A nanobody against a bacterial SnoaL-like protein, mutant by mutant

The target, a bacterial SnoaL-like domain-containing protein: MLDAEKRALIERYVRAYNDFNVDAMLATLAPDIRFENYAGEQLTVDSDGIDAFRRLAEQAAAHFRQREQRLLSVSIGPKAALTRVAYRGVLAGPSGDYRSGTVIELEGTTEFTFASGLIAKIVDCS

The starting nanobody: QVQLQESGGGLVQAGGSLRLSCAASGRTFDINLVGWFRQAPGKEREFVAAILWNSGRTKYVDSVKGRFTISRDNSKNTVYLEMNSLKPEDTAVYYCGAVTIFGPGPSSKVVYNYWGQGTQVTVSS

Predicted starting complex, target first:
């Protein structure tokens, strides 16, 4: 893939995320997509395959009334891209110790790996 | 909502074993990860072990590797911490926590949004 194609694919994925459009997110992903999320060094979730990813994405979308990933930087390499992301989310309802409407803001990174013209692995770190 | 209940703590001699349980109830299908943490007096809460709800992958802090085993019983929505070869430095209040908030993206700042009440483990010399 060309660097411009990798960038375009990442931008489609992030736009779909921001639009709460799970189907559009999945359209950027390989059928065997691998996903991992880290909070610091702690692995918090992983998934294998498009069906497992859909379930997680639908859960996540349902937790927020507003959400946004804003790309701060994009660094594209031969097989992977590393992004820095500003995240903001507003909880749709209460969740554990957090009340409805709690605003979550953080910065983190996302590493995207590509195969066959699609995103094949996503590793989120915050 | 999710509720977590720890049990199985107690007093044990060094070299002994204990098995902690973390029973989850409520909307348990929302759980992505269960972790064990411990807090000794005057110290910060530290990570001990975690198990991913879907895949069953595990992670341990180095100081317990080979001595502690985390596992899950799918039929009981319960996570266990089997602690062997216990040392006095393992003495702490042990907490289980659960993660239900996440998304594709760095939204996991609120990683452990449910906590149990804690169970005391005391390892005597």

Residues are numbered sequentially along each chain, not by an antibody scheme. All structures and binding outcomes here came from computation, and none was measured.

The site was built from helices, strands and loops. In the starting model, the nanobody's CDR1 and CDR2 lay against the target strand from L43 to D46, with binder R57 forming salt bridges to target E36 and D46. CDR3 reached hydrophobic side chains, its P104 against target F35, F53 and A57 and its P106 against target V85, Y87 and L106, and also met the target loop around S95. Each mutant was made from the working design, the best up to that point, and compared with it. Substitutions always refer to the binder.

D30A, in CDR1, left predicted affinity essentially unchanged. The aspartate had only grazed target Q59, and alanine did the same, so the carboxylate seemed to contribute little. The starting sequence remained the working design.

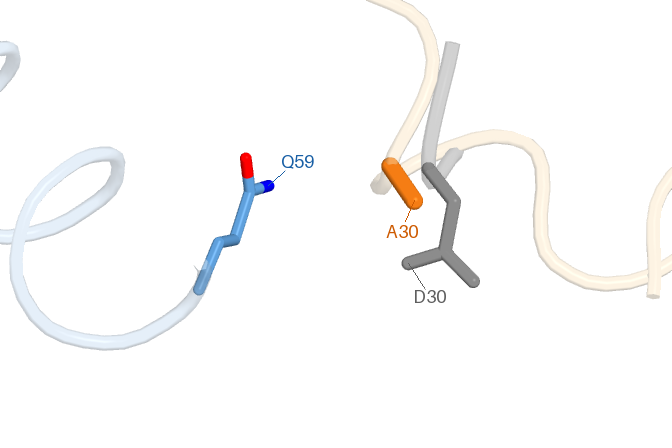
D30A beside target Q59, with the old side chain in gray, the new one in orange and target residues in blue. The close-ups each come from a single predicted structure, whose polar contacts are dashed; a bond that most other predictions lack is treated as absent in the text.

L33F, also in CDR1, was computed to be unfavorable and was dropped. Leucine had rested on target T44, whereas the mutant could not be docked with confidence. A rigid aromatic ring may have been too bulky against this strand, though there were no reliable contacts to confirm it.

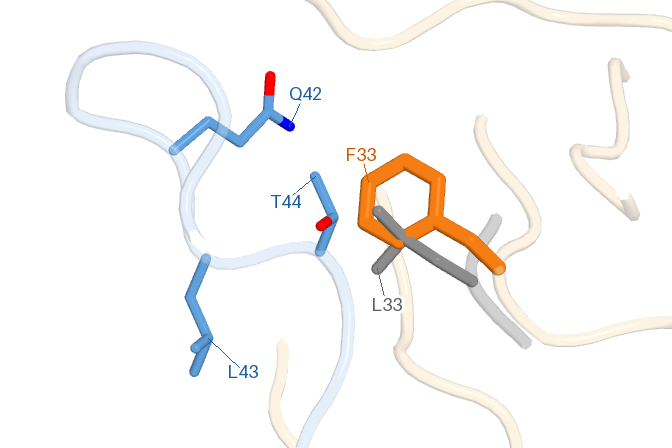
L33F with target Q42, L43 and T44.

D30N/L52Y/S108L lowered predicted affinity and was set aside. L52, in CDR2, had packed against target L43 and T44, while D30 and CDR3's S108 had only brushed the surface. The mutant had no reliable binding mode. Replacing the well-packed leucine was the likeliest cause, but the substitutions were not separated.

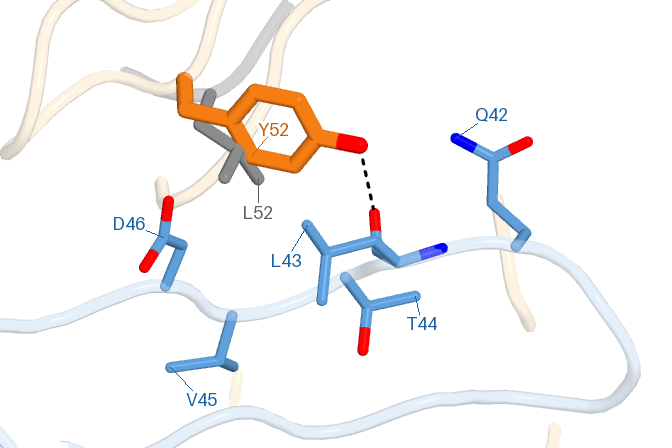
L52Y along the target strand from Q42 to D46.

With F102L, in CDR3, predicted affinity stayed about level. Leucine lay against target V45 just as phenylalanine had, suggesting that this contact needed a hydrophobic group but not necessarily a ring. The working design kept F102.

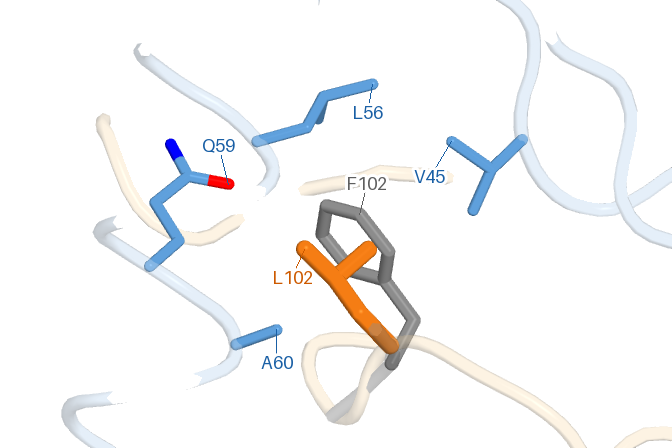
F102L with target V45, L56, Q59 and A60.

D30G was computed to be neutral and was not adopted. Glycine kept the same glancing approach to target Q59. Together with the alanine result, this suggested that position 30 needed no side chain at all.

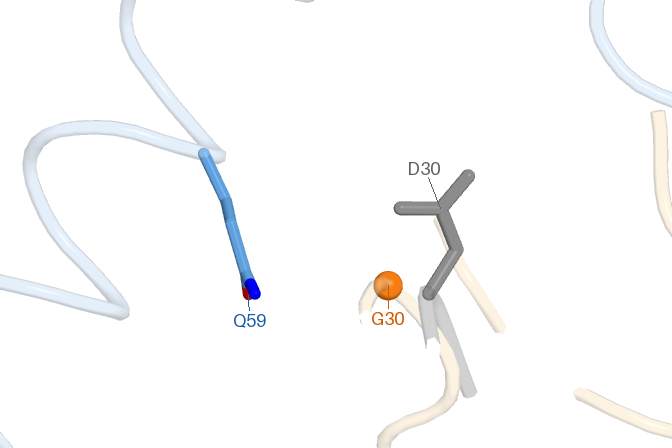
D30G beside target Q59.

P106R, in CDR3, raised predicted affinity. Proline had offered only nonpolar contact with target V85, Y87 and L106. Arginine hydrogen-bonded to target Q69 and T110 and formed a salt bridge with D124, while its backbone bonded to S126. Binder L33 also picked up target Q42. The long side chain and its guanidinium group apparently reached polar partners that proline could not use. This mutant became the working design.

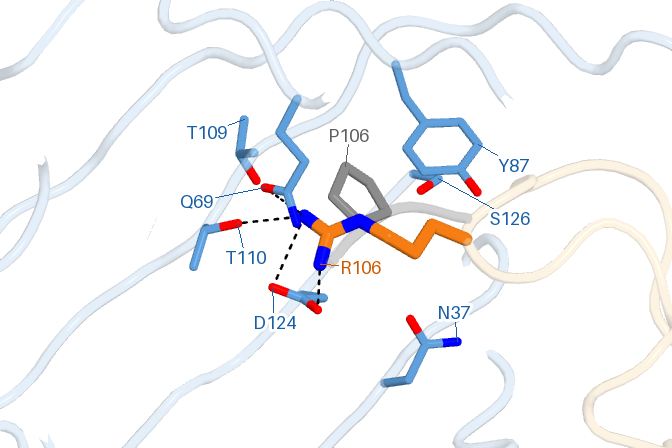
P106R among target residues including Q69, Y87, T110, D124 and S126.

F102L/S108E/V111F, all in CDR3, was computed to be unfavorable. F102 had no persistent contact in the working design, and leucine now packed against target V45, L56 and A60. However, E108 gave up serine's light touch on target A39, G40 and S126, and F111 merely skimmed target Y98, where valine had made no stable contact. Binder L52 also lost its packing on target V45. The new leucine contacts evidently did not compensate, and the mutant was discarded.

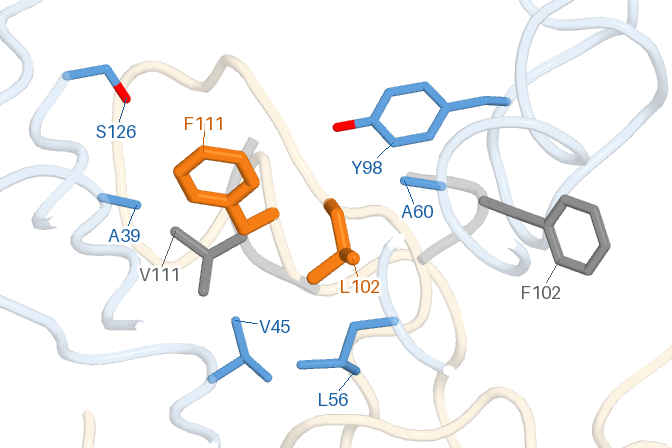
F102L and V111F, with the old binder laid onto the new pose, near target V45, L56, A60 and Y98.

S108E on its own also gave lower predicted affinity. Compared with the loosely placed serine, glutamate gained a backbone-to-backbone hydrogen bond with target G40 and packed on S126, but binder L52 again came off target V45. Nothing paired with the new charge, which may have been a cost, although the contacts did not clearly explain the result. The working design stayed as it was.

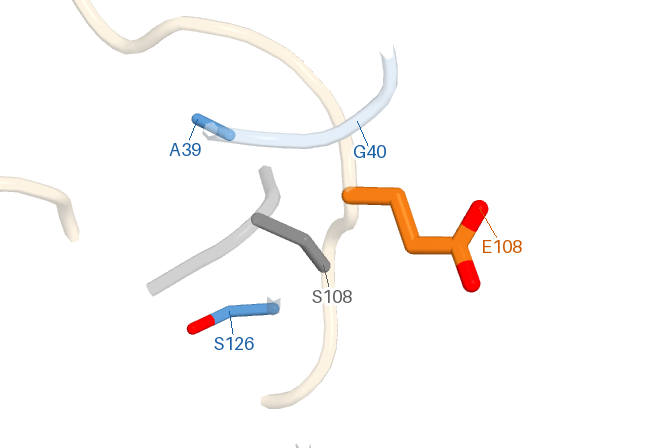
S108E with target A39, G40 and S126.

For P104L/S108E/N113D, predicted affinity was higher, and the binder shifted on the target. In the working design, P104 had packed only on target I104. Leucine settled against target F35, F53, L56 and A57, a hydrophobic pocket well suited to it, and its backbone hydrogen-bonded to Y17. E108 now lay on target L106, and D113 retained asparagine's hydrogen bond to target S95.

Elsewhere, binder F102 gained target F64 and L91, and binder K59 bonded to target Q42. The losses included binder L33's packing on Q42 and the bonds from binder R106 to S126 and binder Y114 to G96. Filling the pocket was a plausible source of the gain, but no mutant isolated it. All three substitutions were carried forward, including the glutamate that had been unfavorable alone.

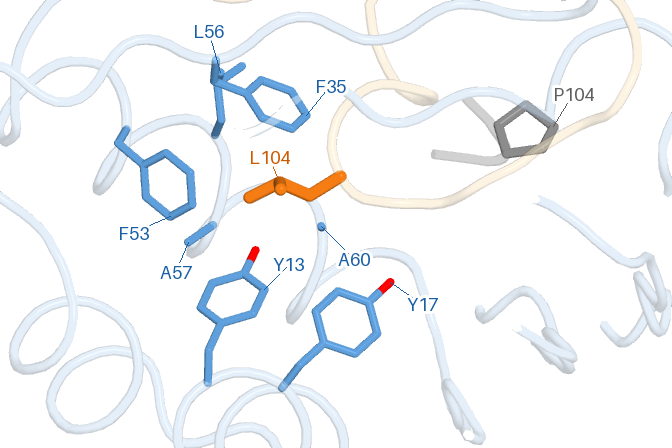
P104L, with the old binder laid onto the new pose, among target residues including Y17, F35, F53, L56 and A57.

F29D/N32L/L52N was computed to be strongly unfavorable and was rejected. In the working design, the backbone of F29 had bonded to target R55, N32 had rested on target V45, and L52 had covered the strand from L43 to D46. The mutant yielded no trustworthy complex. A polar asparagine was probably a poor replacement for that leucine, but either CDR1 change could have contributed.

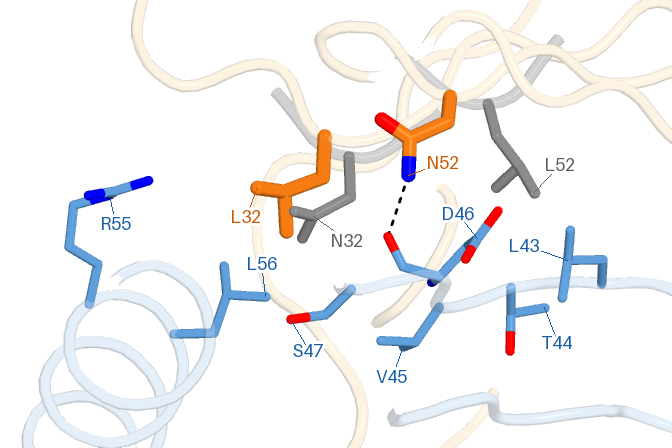
L52N and N32L near target L43 to S47, R55 and L56.

T100V/L104Q/D113I, in CDR3, brought predicted affinity down sharply. Of leucine's pocket contacts, glutamine retained only target F35. I113 packed on target G96 but could not make aspartate's hydrogen bond to S95, and position 100 was marginal with either residue. Binder Y114 gained target G96, while binder L52 lost D46. A polar amide in a hydrophobic pocket and the missing hydrogen bond were both credible explanations. None of these was kept.

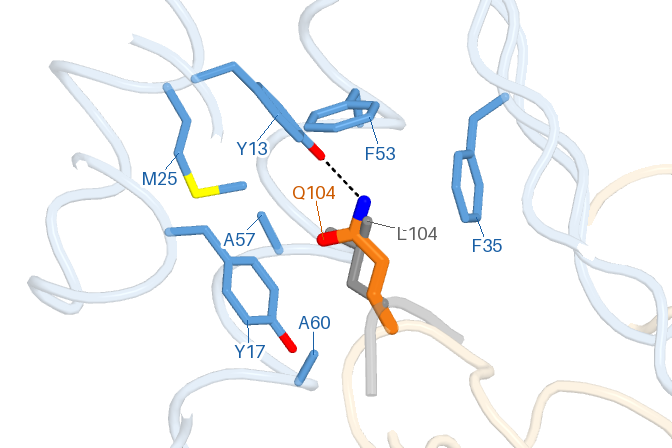
L104Q among target residues including Y17, M25, F35, F53 and A57.

A50L/N54Y/V111I made no appreciable difference to predicted affinity. In CDR2, L50 turned alanine's slight contact with target Q42 into real packing, while Y54 only grazed target R55, as asparagine had grazed D46. I111 sat on target Y98 much as valine had. Binder D113 added packing on target S95, but binder R57 lost its salt bridge to E36 and L52 its contact with D46. Gains and losses may have cancelled, and the working design was retained.

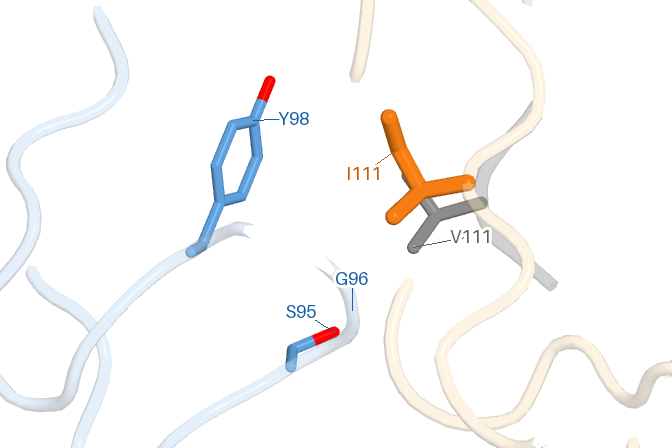
V111I with target S95, G96 and Y98.

G105D/V110P, in CDR3, was computed to be favorable. Glycine had sat loosely near target Y17, F64 and their neighbors. Aspartate hydrogen-bonded to Y17, packed on F64 and formed a salt bridge with target R67, so this carboxylate had both a donor and a countercharge. Proline kept valine's contacts with target Q42 and T44, added A39, and may have stiffened the loop.

Binder L33 regained target Q42, binder R106 packed on V85, and binder K59 traded its bond to Q42 for one to the backbone of E41. The backbone of binder L104 no longer bonded to Y17. The two substitutions were not tested apart, and both entered the working design.

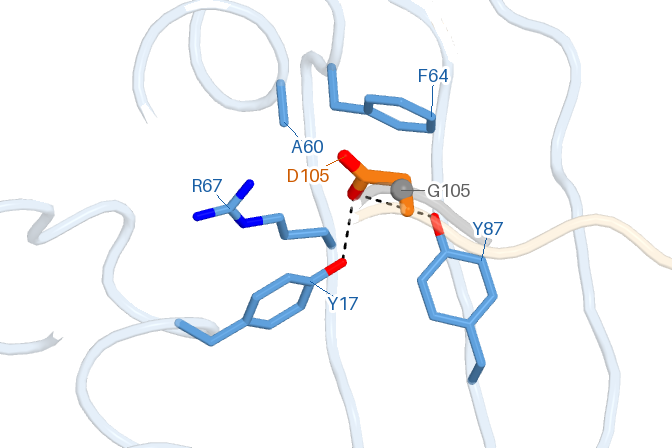
G105D with target Y17, A60, F64, R67 and Y87.

With R106K/K109I, predicted affinity was much lower and the binder moved. Arginine had by now been bonding to target Q69, T110, S126 and the backbones of T109 and C125, besides its salt bridge with D124. Lysine only packed on target L106. Position 109 barely reached the target before or after. Binder F102 moved from target F64 to F35 and N37, and binder L52 lost V45. The contacts suggested that positive charge alone could not replace the guanidinium group, though I109 may have shared the blame. Neither change was adopted.

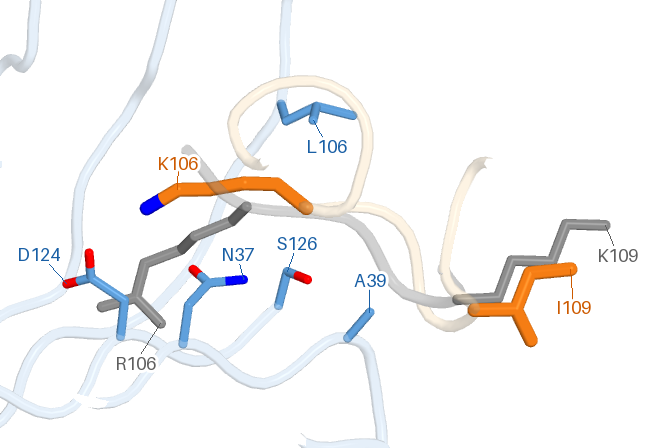
R106K and K109I, with the old binder laid onto the new pose, near target N37, A39, L106, D124 and S126.

L33Q/I101L/S107H was computed to be highly unfavorable. Q33 exchanged leucine's packing on target Q42 and T44 for a hydrogen bond to the T44 backbone. L101 kept isoleucine's contacts with target H63 and S95 and added L91 and Y98. H107 bonded to target N37 and T44, where serine had made only light contacts nearby. Meanwhile binder N32 lost target V45, and binder L52 lost both V45 and D46. The new polar bonds seemed to come at the expense of packing along the strand, and the mutant was discarded.

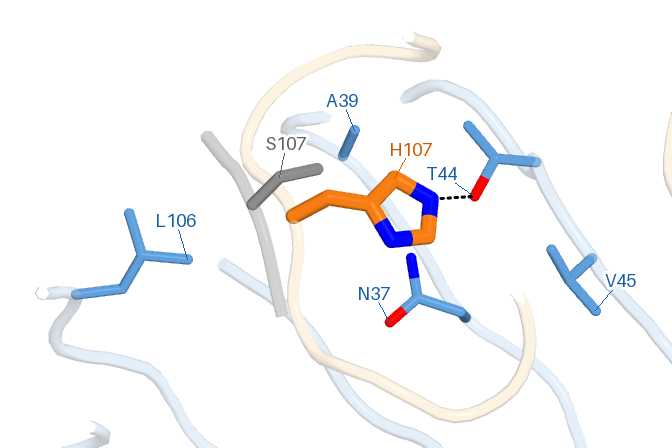
S107H with target N37, A39, T44, V45 and L106.

L52F/L104P lowered predicted affinity steeply and was not kept. It removed both the leucine covering target L43 to D46 and the leucine in the F35/F53 pocket, and no dependable placement was found. Phenylalanine may have crowded the strand and proline may have underfilled the pocket, but their effects could not be told apart.

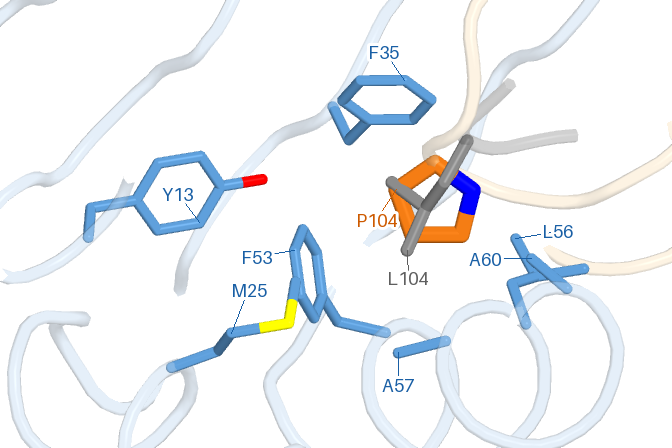
L104P among target residues including F35, F53, L56, A57 and A60.

The best design overall carried P104L/G105D/P106R/S108E/V110P/N113D, all in CDR3. Its predicted affinity was far higher than that of the starting nanobody, and its interface was modelled with confidence.

Its sequence: QVQLQESGGGLVQAGGSLRLSCAASGRTFDINLVGWFRQAPGKEREFVAAILWNSGRTKYVDSVKGRFTISRDNSKNTVYLEMNSLKPEDTAVYYCGAVTIFGLDRSEKPVYDYWGQGTQVTVSS

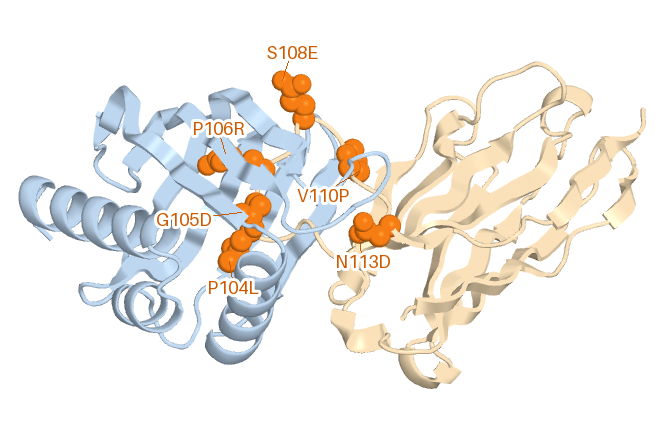
The whole final complex, with the target in pale blue, the binder in pale orange and the side chains that differ from the start as orange spheres.

For this target, the predictions favored a CDR3 with three different kinds of side chain in a row: leucine at 104 for the hydrophobic pocket of target F35, F53, L56, A57 and A60, aspartate at 105 for target Y17 and R67, and arginine at 106 for target Q69, T110 and D124. Only the arginine's benefit was shown in isolation. Supporting these were a hydrophobic residue at binder 102, proline at 110 and a hydrogen-bonding side chain at 113 for target S95. Along the target strand from Q42 to D46, the predictions favored keeping binder L33 and L52, with S55 and R57 serving the nearby acidic residues. Position 30 had little to offer.

The changes to avoid were an aromatic ring at 33 and, on the evidence of combined mutants, replacing L52, putting glutamine or proline in place of L104, or swapping R106 for lysine. Glutamate at 108 was unfavorable alone and accepted only alongside other changes. New contacts generally failed to raise predicted affinity when the binder loosened its hold on the strand.